An aspartate in an acidic loop of the target, the endoribonuclease YbeY from Acidobacteriota, reaches between the two chains of an antibody Fv. Around it lie more carboxylates, a threonine, and leucines from neighboring helices. Every structure and binding outcome here comes from computational prediction, with nothing measured at the bench.

Target sequence: MIREAREIDFIWEAEEAEPPDSRVHEFVNDLFDRLNLDGAELSILVTRDDHMRELNATYRGKDRTTDVLSFPGGGPLPDGSHHLGDVVISHDQLVRQAAELGQSVARELRFLILHGVLHLLGHDHETDDGEMMALQSSLKRELATYFF

Starting antibody: VH: QVQLQQSDAELVKPGASVKISCKASGYTFTDYAIHWAKQKPEQGLEWIGYIKPSDGATKYNEKFKGKATLTADKSSSTAYMQLNSLTSEDSAVYFCKRTKQAHWGQGTTLTVSS VL: DIQMTQSPASLSVSVGETVTITCRASENVVDFLAWYQQKQGKSPQLLVYAADYLADGVPSRFSGSGSGTQYSLKINSLQSEDFGSYYCQHSLGGTYTFGGGTRLEIK

Predicted structure:
Amino acid sequence: MIREAREIDFIWEAEEAEPPDSRVHEFVNDLFDRLNLDGAELSILVTRDDHMRELNATYRGKDRTTDVLSFPGGGPLPDGSHHLGDVVISHDQLVRQAAELGQSVARELRFLILHGVLHLLGHDHETDDGEMMALQSSLKRELATYFF
Amino acid sequence: QVQLQQSDAELVKPGASVKISCKASGYTFTDYAIHWAKQKPEQGLEWIGYIKPSDGATKYNEKFKGKATLTADKSSSTAYMQLNSLTSEDSAVYFCKRTKQAHWGQGTTLTVSS
Amino acid sequence: DIQMTQSPASLSVSVGETVTITCRASENVVDFLAWYQQKQGKSPQLLVYAADYLADGVPSRFSGSGSGTQYSLKINSLQSEDFGSYYCQHSLGGTYTFGGGTRLEIK
């Protein structure tokens, strides 16, 4: 029932590459279960560096690419669901970071999604007392099958 | 040693504005956000908002939008909160706080009286 | 907005006792909950963040617990320096809301 109220969209726009076997829907549902997010809407877009640079310039005022952007939704809706928003990931940065870390692309993708979801919940490790990083580390351990 | 030194108590008339300062020392000012809170004797603590001194980004409690304006001066390592259109409801102690370890200023008492 | 209900409002106890203070959120705050201590005439001090992480320098007799909408602060073997007021605060959505406070007094 609770999972039936969830809307998790995963869109892969890196046309020249095959999407990995990423287990994104399985992972996000387990993440939401751990966070007690009963009804939630999340959109995940994997796109190219040039589109990411355009988005970053338009919405953050920074003329450069980045690895992840988060665009908050409206928050809790009248029907009790959570409109988390959008997590946008640069495919080019994802591949480079996975290689630098010795990680599969699928594992790095799931990490960037975790990070983006925490930002959509309003966390910013620059403005908090450490709770974002504490929760991120805890969630990686609790959901270890997705990261190790 | 991290320290946040706030400006002295203020006695002001209704309708005026006041600017409370929070001078930081003992750390790199631009590395940490500054939060502001209000405390009335009978009502506990209320969060006002924060500022990121690195780029000036702010976020406000909806209740304080239009009432409070947060700024920061990197060159003097000082955060400021301006309160506008003061009424007796604005009489309180105001605190600044740095993130990480939650270092707090000593508080600034504001009294709005005719 | 998420409302925070803190109980009890006040509590009279002796040194050496164990106390539990509770905080209920009107909505799931997803472990984004902190506890502060404030002694008379002083600034607040952070005790716990992210529901159960102890801030640096805080004695191990303090502990936080809970999830979802229900959170608790426990003080084991209360010391004379622990008297004062305690506040919970959620930080979900990048907004910050304090509970109404609990005054802890010497019996």

Numbering runs sequentially along each chain, without an antibody numbering scheme. The aspartate is target Asp129, which starts out salt-bridged to heavy-chain Lys97 and hydrogen-bonded to light-chain Tyr36. The heavy chain surrounds target Thr127, while the light chain covers target Leu121, Glu131 and Leu135.

## Design 1

In this model, heavy-chain K52N with light-chain Y53H appears to leave binding about the same. Lys52, in CDR-H2, forms salt bridges with target Asp124 and Glu126; the shorter, neutral asparagine only grazes the loop. In CDR-L2, His53 rests on target Ala134 as tyrosine does, but trades a hydrogen bond to that residue's backbone for one to target Ser138. Gains and losses may cancel. The starting antibody remains the running best.

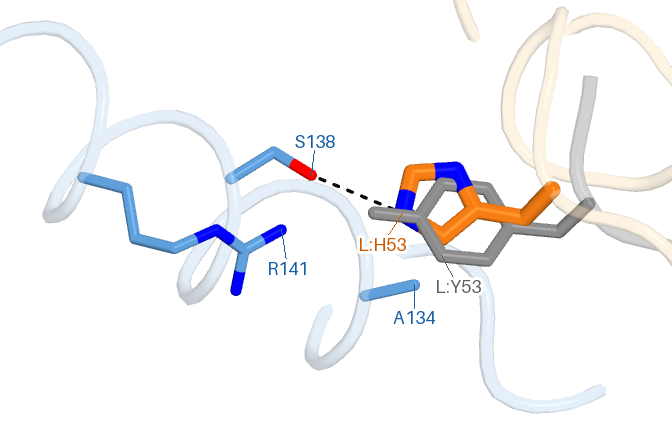
Light-chain Y53H near target Ala134, Ser138 and Arg141, with the old side chain gray, the new one orange and target residues blue. Only one of the repeated predictions is pictured each time, with dashes for its possible hydrogen bonds; the text counts only contacts that most of the models share.

## Design 2

With heavy-chain Y50F and light-chain Y49D/Y96D, the predicted hold on the target is far weaker. Heavy-chain Tyr50 (CDR-H2) and light-chain Tyr96 (CDR-L3) ordinarily meet target Thr127, while framework Tyr49 lies against target Gly130, Glu131 and Ala134. The variant has no reliable pose. Replacing two rings with carboxylates beside an acidic loop plausibly adds repulsion to lost packing.

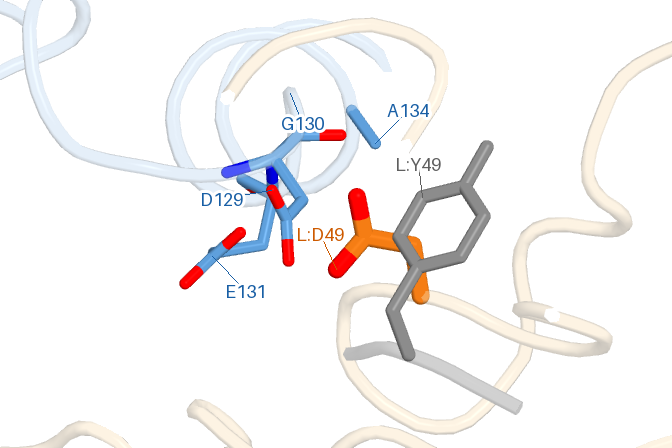
Light-chain Y49D beside target Asp129, Gly130, Glu131 and Ala134.

## Design 3

For heavy-chain K100S with light-chain F32Y/Y49R, predicted binding is sharply down. Lys100, in CDR-H3, pairs with target Asp128 and hydrogen-bonds to the loop backbone; serine lacks its reach and charge. Phe32, in CDR-L1, packs against target Leu121, Glu131 and Leu135, where an added hydroxyl may fit poorly, and arginine removes the flat ring at 49. The model cannot place this variant with confidence, and the blame cannot be divided.

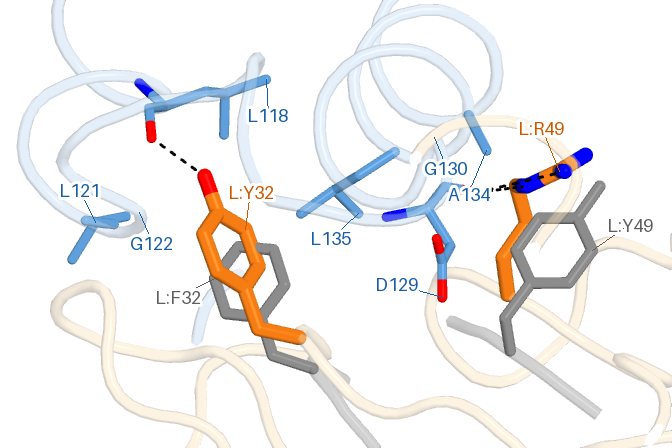
Light-chain F32Y/Y49R among target Leu121, Asp129, Ala134 and Leu135.

## Design 4

Heavy-chain Y50P/K100N is computed to be strongly destabilizing for binding. No dependable pose emerges. Proline removes the ring that meets target Thr127 and may distort the CDR-H2 strand, while asparagine cannot reproduce the lysine's salt bridge to target Asp128.

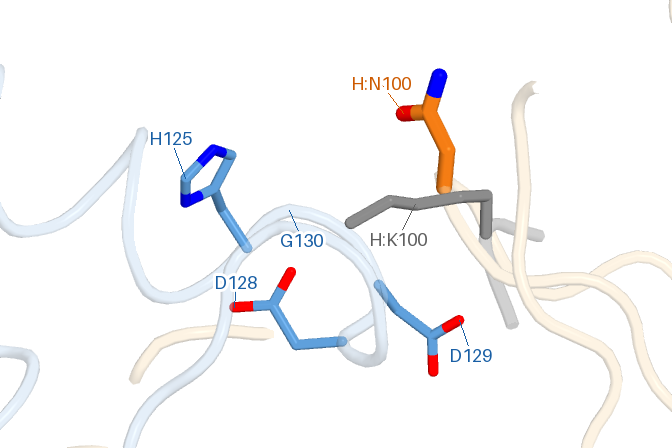
Heavy-chain K100N near target His125, Asp128 and Asp129.

## Design 5

Heavy-chain Y50F with light-chain G94D/Y96F appears, in the model, to make a much poorer binder. Phe96 has no hydroxyl to offer the backbone of target Thr127, and Phe50 likewise keeps only the ring. Gly94, in CDR-L3, skims target Leu121 and Gly122, so aspartate adds bulk and negative charge close to the acidic loop. With the pose uncertain, these explanations remain guesses.

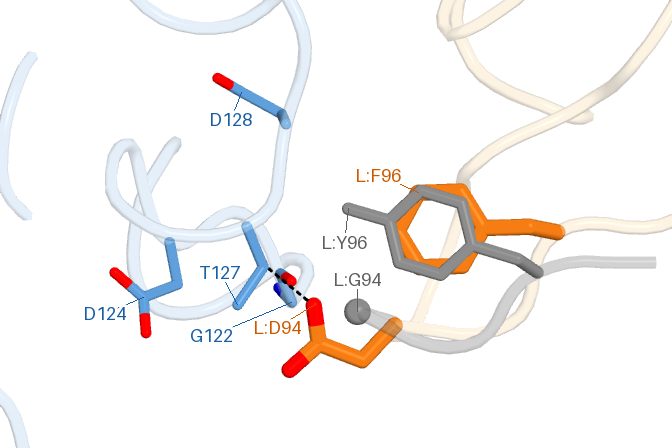
Light-chain G94D/Y96F near target Gly122, Asp124, Thr127 and Asp128.

## Design 6

In the variant with heavy-chain T99S and light-chain L92W, the modelled grip is stronger. Thr99, in CDR-H3, packs against target Thr127 and Asp128; serine keeps the Thr127 contact and hydrogen-bonds to the backbone of target Glu126. In CDR-L3, tryptophan extends leucine's contact with target Leu121 to His123. Heavy-chain Lys100 shifts toward target Glu126, giving up its Asp128 salt bridge.

A less hindered hydroxyl and a broader ring could each contribute. Both mutations enter the running best.

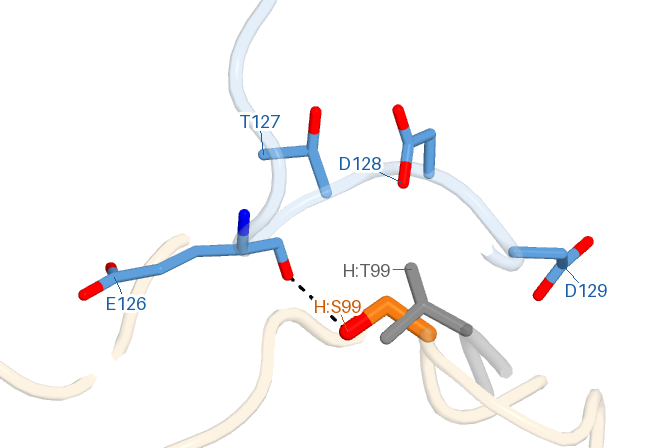
Heavy-chain T99S beside target Glu126, Thr127, Asp128 and Asp129.

## Design 7

The call for heavy-chain Q101P is that predicted binding goes down. Glutamine and proline alike only brush target Asp129 from CDR-H3. Neighboring Lys100 moves off target Glu126 toward His125 and Asp129. The contacts do not clearly explain the loss, though proline may constrain the antibody loop unfavorably.

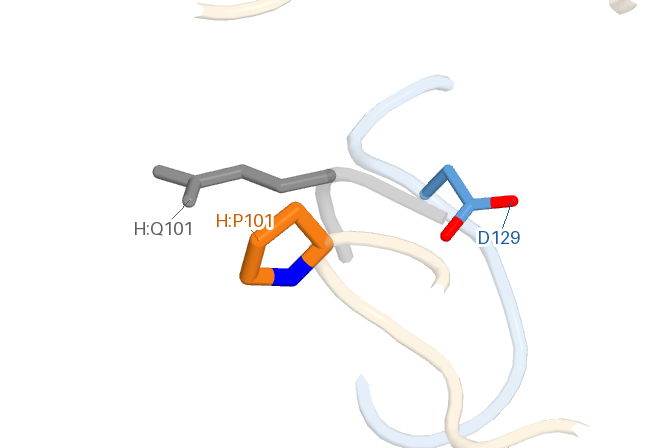
Heavy-chain Q101P beside target Asp129.

## Design 8

Heavy-chain S99Q/A102Y is predicted to destabilize binding severely. Ser99 fits against target Glu126 and Thr127, and Ala102, further along CDR-H3, sits at the edge of target Asp129. Both replacements are much larger, and the variant finds no convincing pose, suggesting too little room at one or both positions.

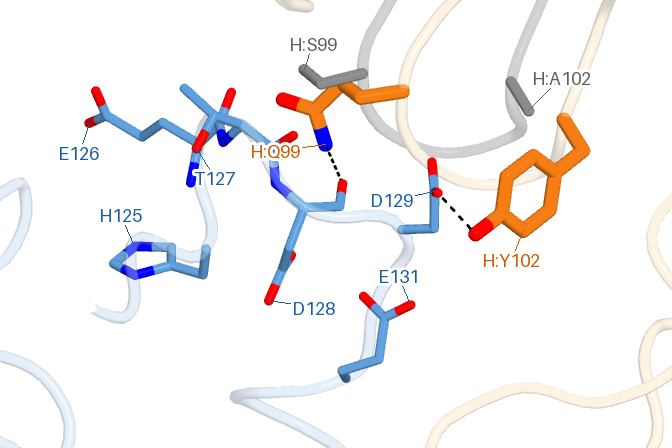
Heavy-chain S99Q/A102Y along the target from His125 to Glu131.

## Design 9

In this model, light-chain F32E leaves the antibody far worse at binding. In the running best, Phe32 nestles among target His123, Glu131, Met132 and Leu135; with glutamate, the pose becomes unreliable. This lone mutation probably costs twice, removing a hydrophobic ring and placing negative charge next to Glu131.

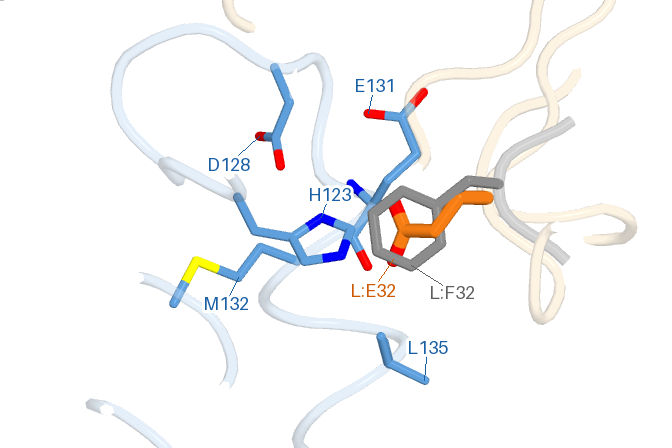
Light-chain F32E among target His123, Glu131, Met132 and Leu135.

## Design 10

With light-chain D31G, the predicted hold is stronger. Asp31, in CDR-L1, pairs with target Arg34 in the starting antibody but has no consistent partner in the running best. Glycine itself just grazes target Leu135. Nearby, light-chain Ala50 gains packing on that leucine, Trp92 reaches target Leu35, and Ser91 hydrogen-bonds to target Glu131.

Removing an idle charge may let the light chain settle against the hydrophobic patch. D31G joins the running best.

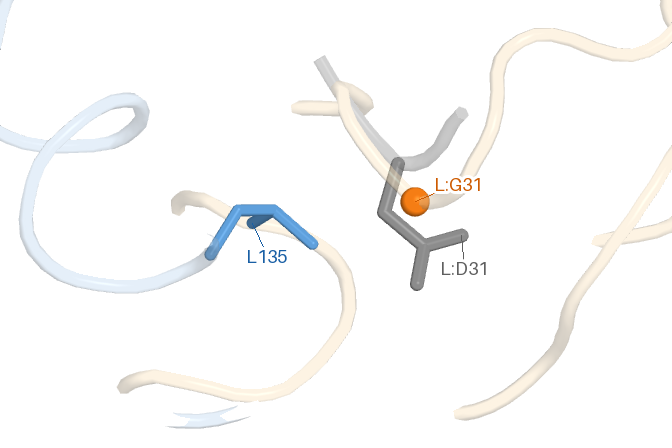
Light-chain D31G beside target Leu135.

## Design 11

For heavy-chain Q101P/A102G, computed binding is essentially flat. Gln101 has no persistent target contact here and proline brushes target Asp129, as do both alanine and glycine at 102. Any effect of pairing a rigid residue with a flexible one probably runs through the CDR-H3 backbone. Neither mutation is carried forward from this design.

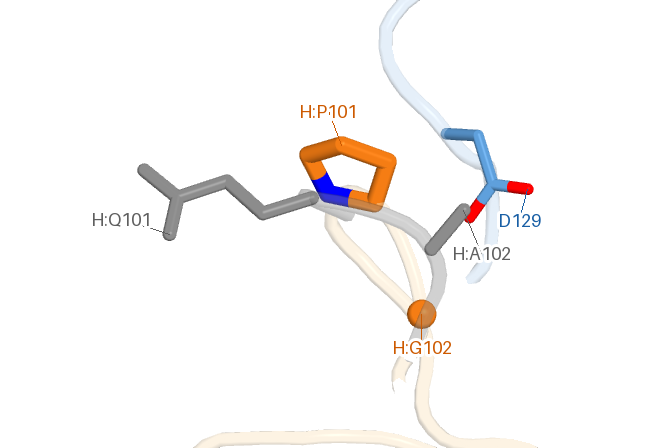
Heavy-chain Q101P/A102G beside target Asp129.

## Design 12

Heavy-chain Q101P alone is predicted to be strongly destabilizing for binding. Proline again hardly meets target Asp129, but its surroundings rearrange. Hydrogen bonds to the target loop appear, while heavy-chain Lys100 leaves target Glu126 and light-chain Ala50 and Ser91 lose target Glu131. Design 11 differs only by Gly102, which suggests that glycine relieves a strain imposed by proline.

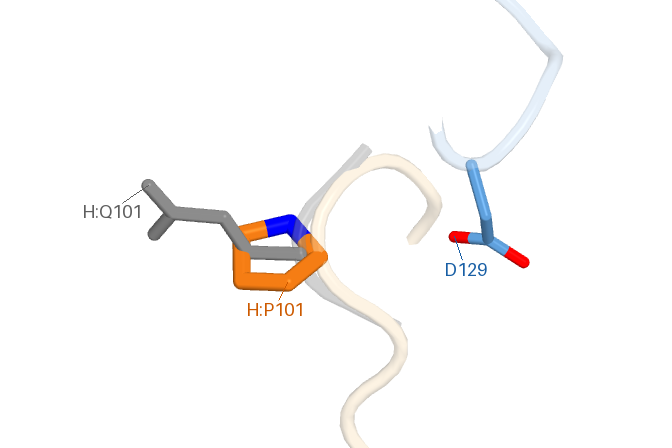
Heavy-chain Q101P next to target Asp129.

## Design 13

Light-chain F32P appears to make a far weaker binder in the model. Phenylalanine spans target His123, Glu131 and Leu135, whereas proline reaches only Glu131. Light-chain Tyr49 also loses its packing on target Gly130 and Glu131, although Tyr96 gains contact with that glutamate. Proline is uncharged, so this result and Design 9 together point to the ring itself as important.

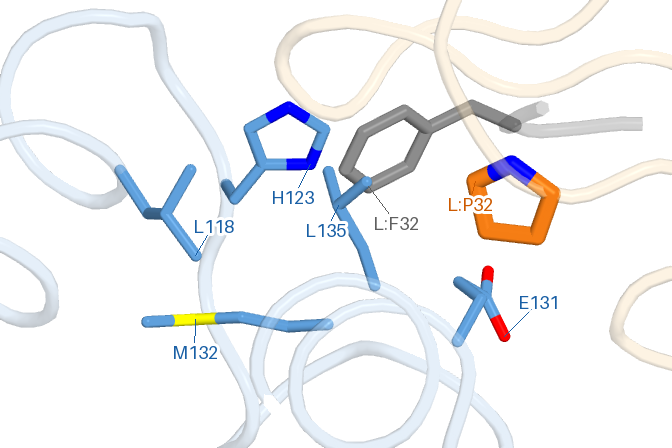
Light-chain F32P among target His123, Glu131, Met132 and Leu135.

## Design 14

In the light-chain G93N variant, the modelled hold is much weaker. The backbone of Gly93, in CDR-L3, hydrogen-bonds to target His123. Asparagine loses this bond and only skirts target Leu121, Gly122 and His123. Light-chain packing on target Asn36, Glu131 and Leu135 also diminishes, despite some new contacts elsewhere. The close approach probably depends on glycine's small size or backbone freedom.

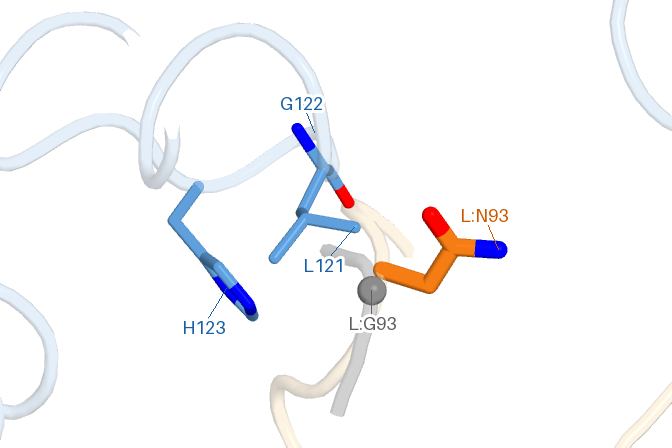
Light-chain G93N beside target Leu121, Gly122 and His123.

## Design 15

For heavy-chain Q101P with light-chain Y53H, the prediction is that binding falls. Histidine preserves tyrosine's packing on target Ala134, and proline stays at the margin of target Asp129. Much of the rearrangement in Design 12 recurs, including the loss of light-chain Ser91's bond to target Glu131. Proline is the likely liability; histidine seems to soften the loss, for reasons the contacts leave unclear.

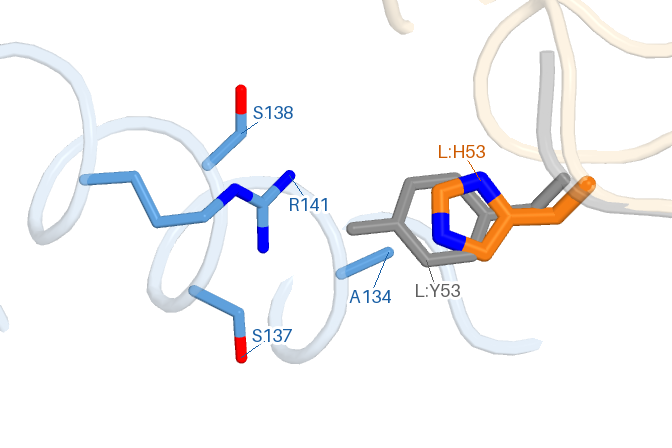
Light-chain Y53H near target Ala134, Ser137, Ser138 and Arg141.

## Design 16

Heavy-chain A102G with light-chain Y53H/Y96R is computed to be stabilizing for binding. Tyr96 has only marginal contact with the target in the running best, whereas arginine forms a salt bridge with target Glu131. His53 keeps the packing on target Ala134. Gly102 still just brushes target Asp129, but neighboring Gln101 now packs against that aspartate and hydrogen-bonds to it.

Charge pairing and a more pliant CDR-H3 are both plausible causes, though no mutation is tested alone. All three enter the running best.

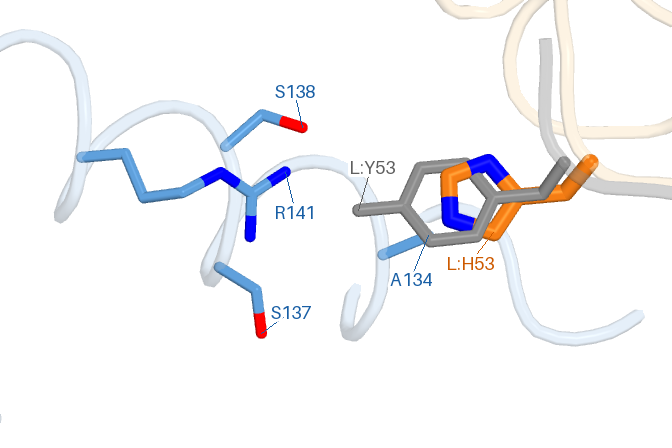
Light-chain Y53H with target Ala134, Ser137, Ser138 and Arg141.

## What the target asks of a binder

Design 16 is the best overall, with a confidently modelled interface and predicted binding far better than at the start. It carries heavy-chain T99S/A102G and light-chain D31G/Y53H/L92W/Y96R.

Final antibody: VH: QVQLQQSDAELVKPGASVKISCKASGYTFTDYAIHWAKQKPEQGLEWIGYIKPSDGATKYNEKFKGKATLTADKSSSTAYMQLNSLTSEDSAVYFCKRSKQGHWGQGTTLTVSS VL: DIQMTQSPASLSVSVGETVTITCRASENVVGFLAWYQQKQGKSPQLLVYAADHLADGVPSRFSGSGSGTQYSLKINSLQSEDFGSYYCQHSWGGTRTFGGGTRLEIK

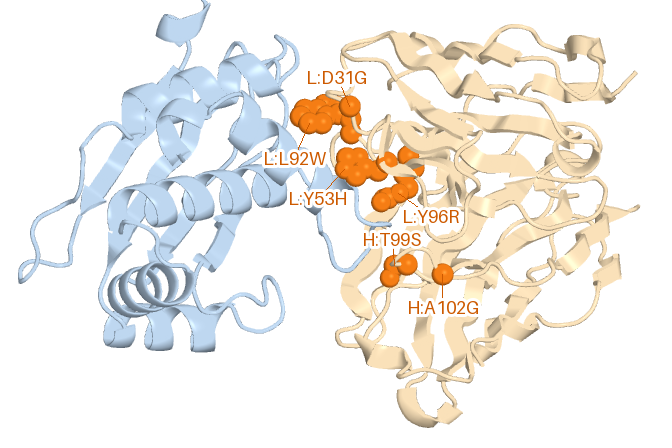
The final complex, with the target pale blue, the antibody pale orange and side chains that differ from the start as orange spheres.

The predictions favor positive charges placed to meet the target's carboxylates: heavy-chain Lys52 at Asp124, Lys97 at Asp129 and Lys100 at Glu126, and light-chain Arg96 at Glu131. Lys52 may be the most negotiable, since one variant gives it up without net cost. Heavy-chain His35 and Tyr50 meet target Thr127, and light-chain Tyr36 and Ser91 supply hydroxyls to target Asp129 and Glu131.

Over the target's leucines and His123, the predictions favor aromatic rings: light-chain Phe32, which has the clearest support, and Trp92. Light-chain Tyr49 covers target Gly130 and Glu131, while either tyrosine or histidine serves at 53. Where the backbones approach closely, small residues are preferred, namely glycine at light-chain 31 and 93 and, on evidence from combined mutations, serine at heavy-chain 99 and glycine at 102.

The changes to avoid, by these predictions, are new carboxylates facing the acidic loop, loss of the Phe32 ring, added bulk at the small positions, and proline at heavy-chain 101 unless glycine follows it.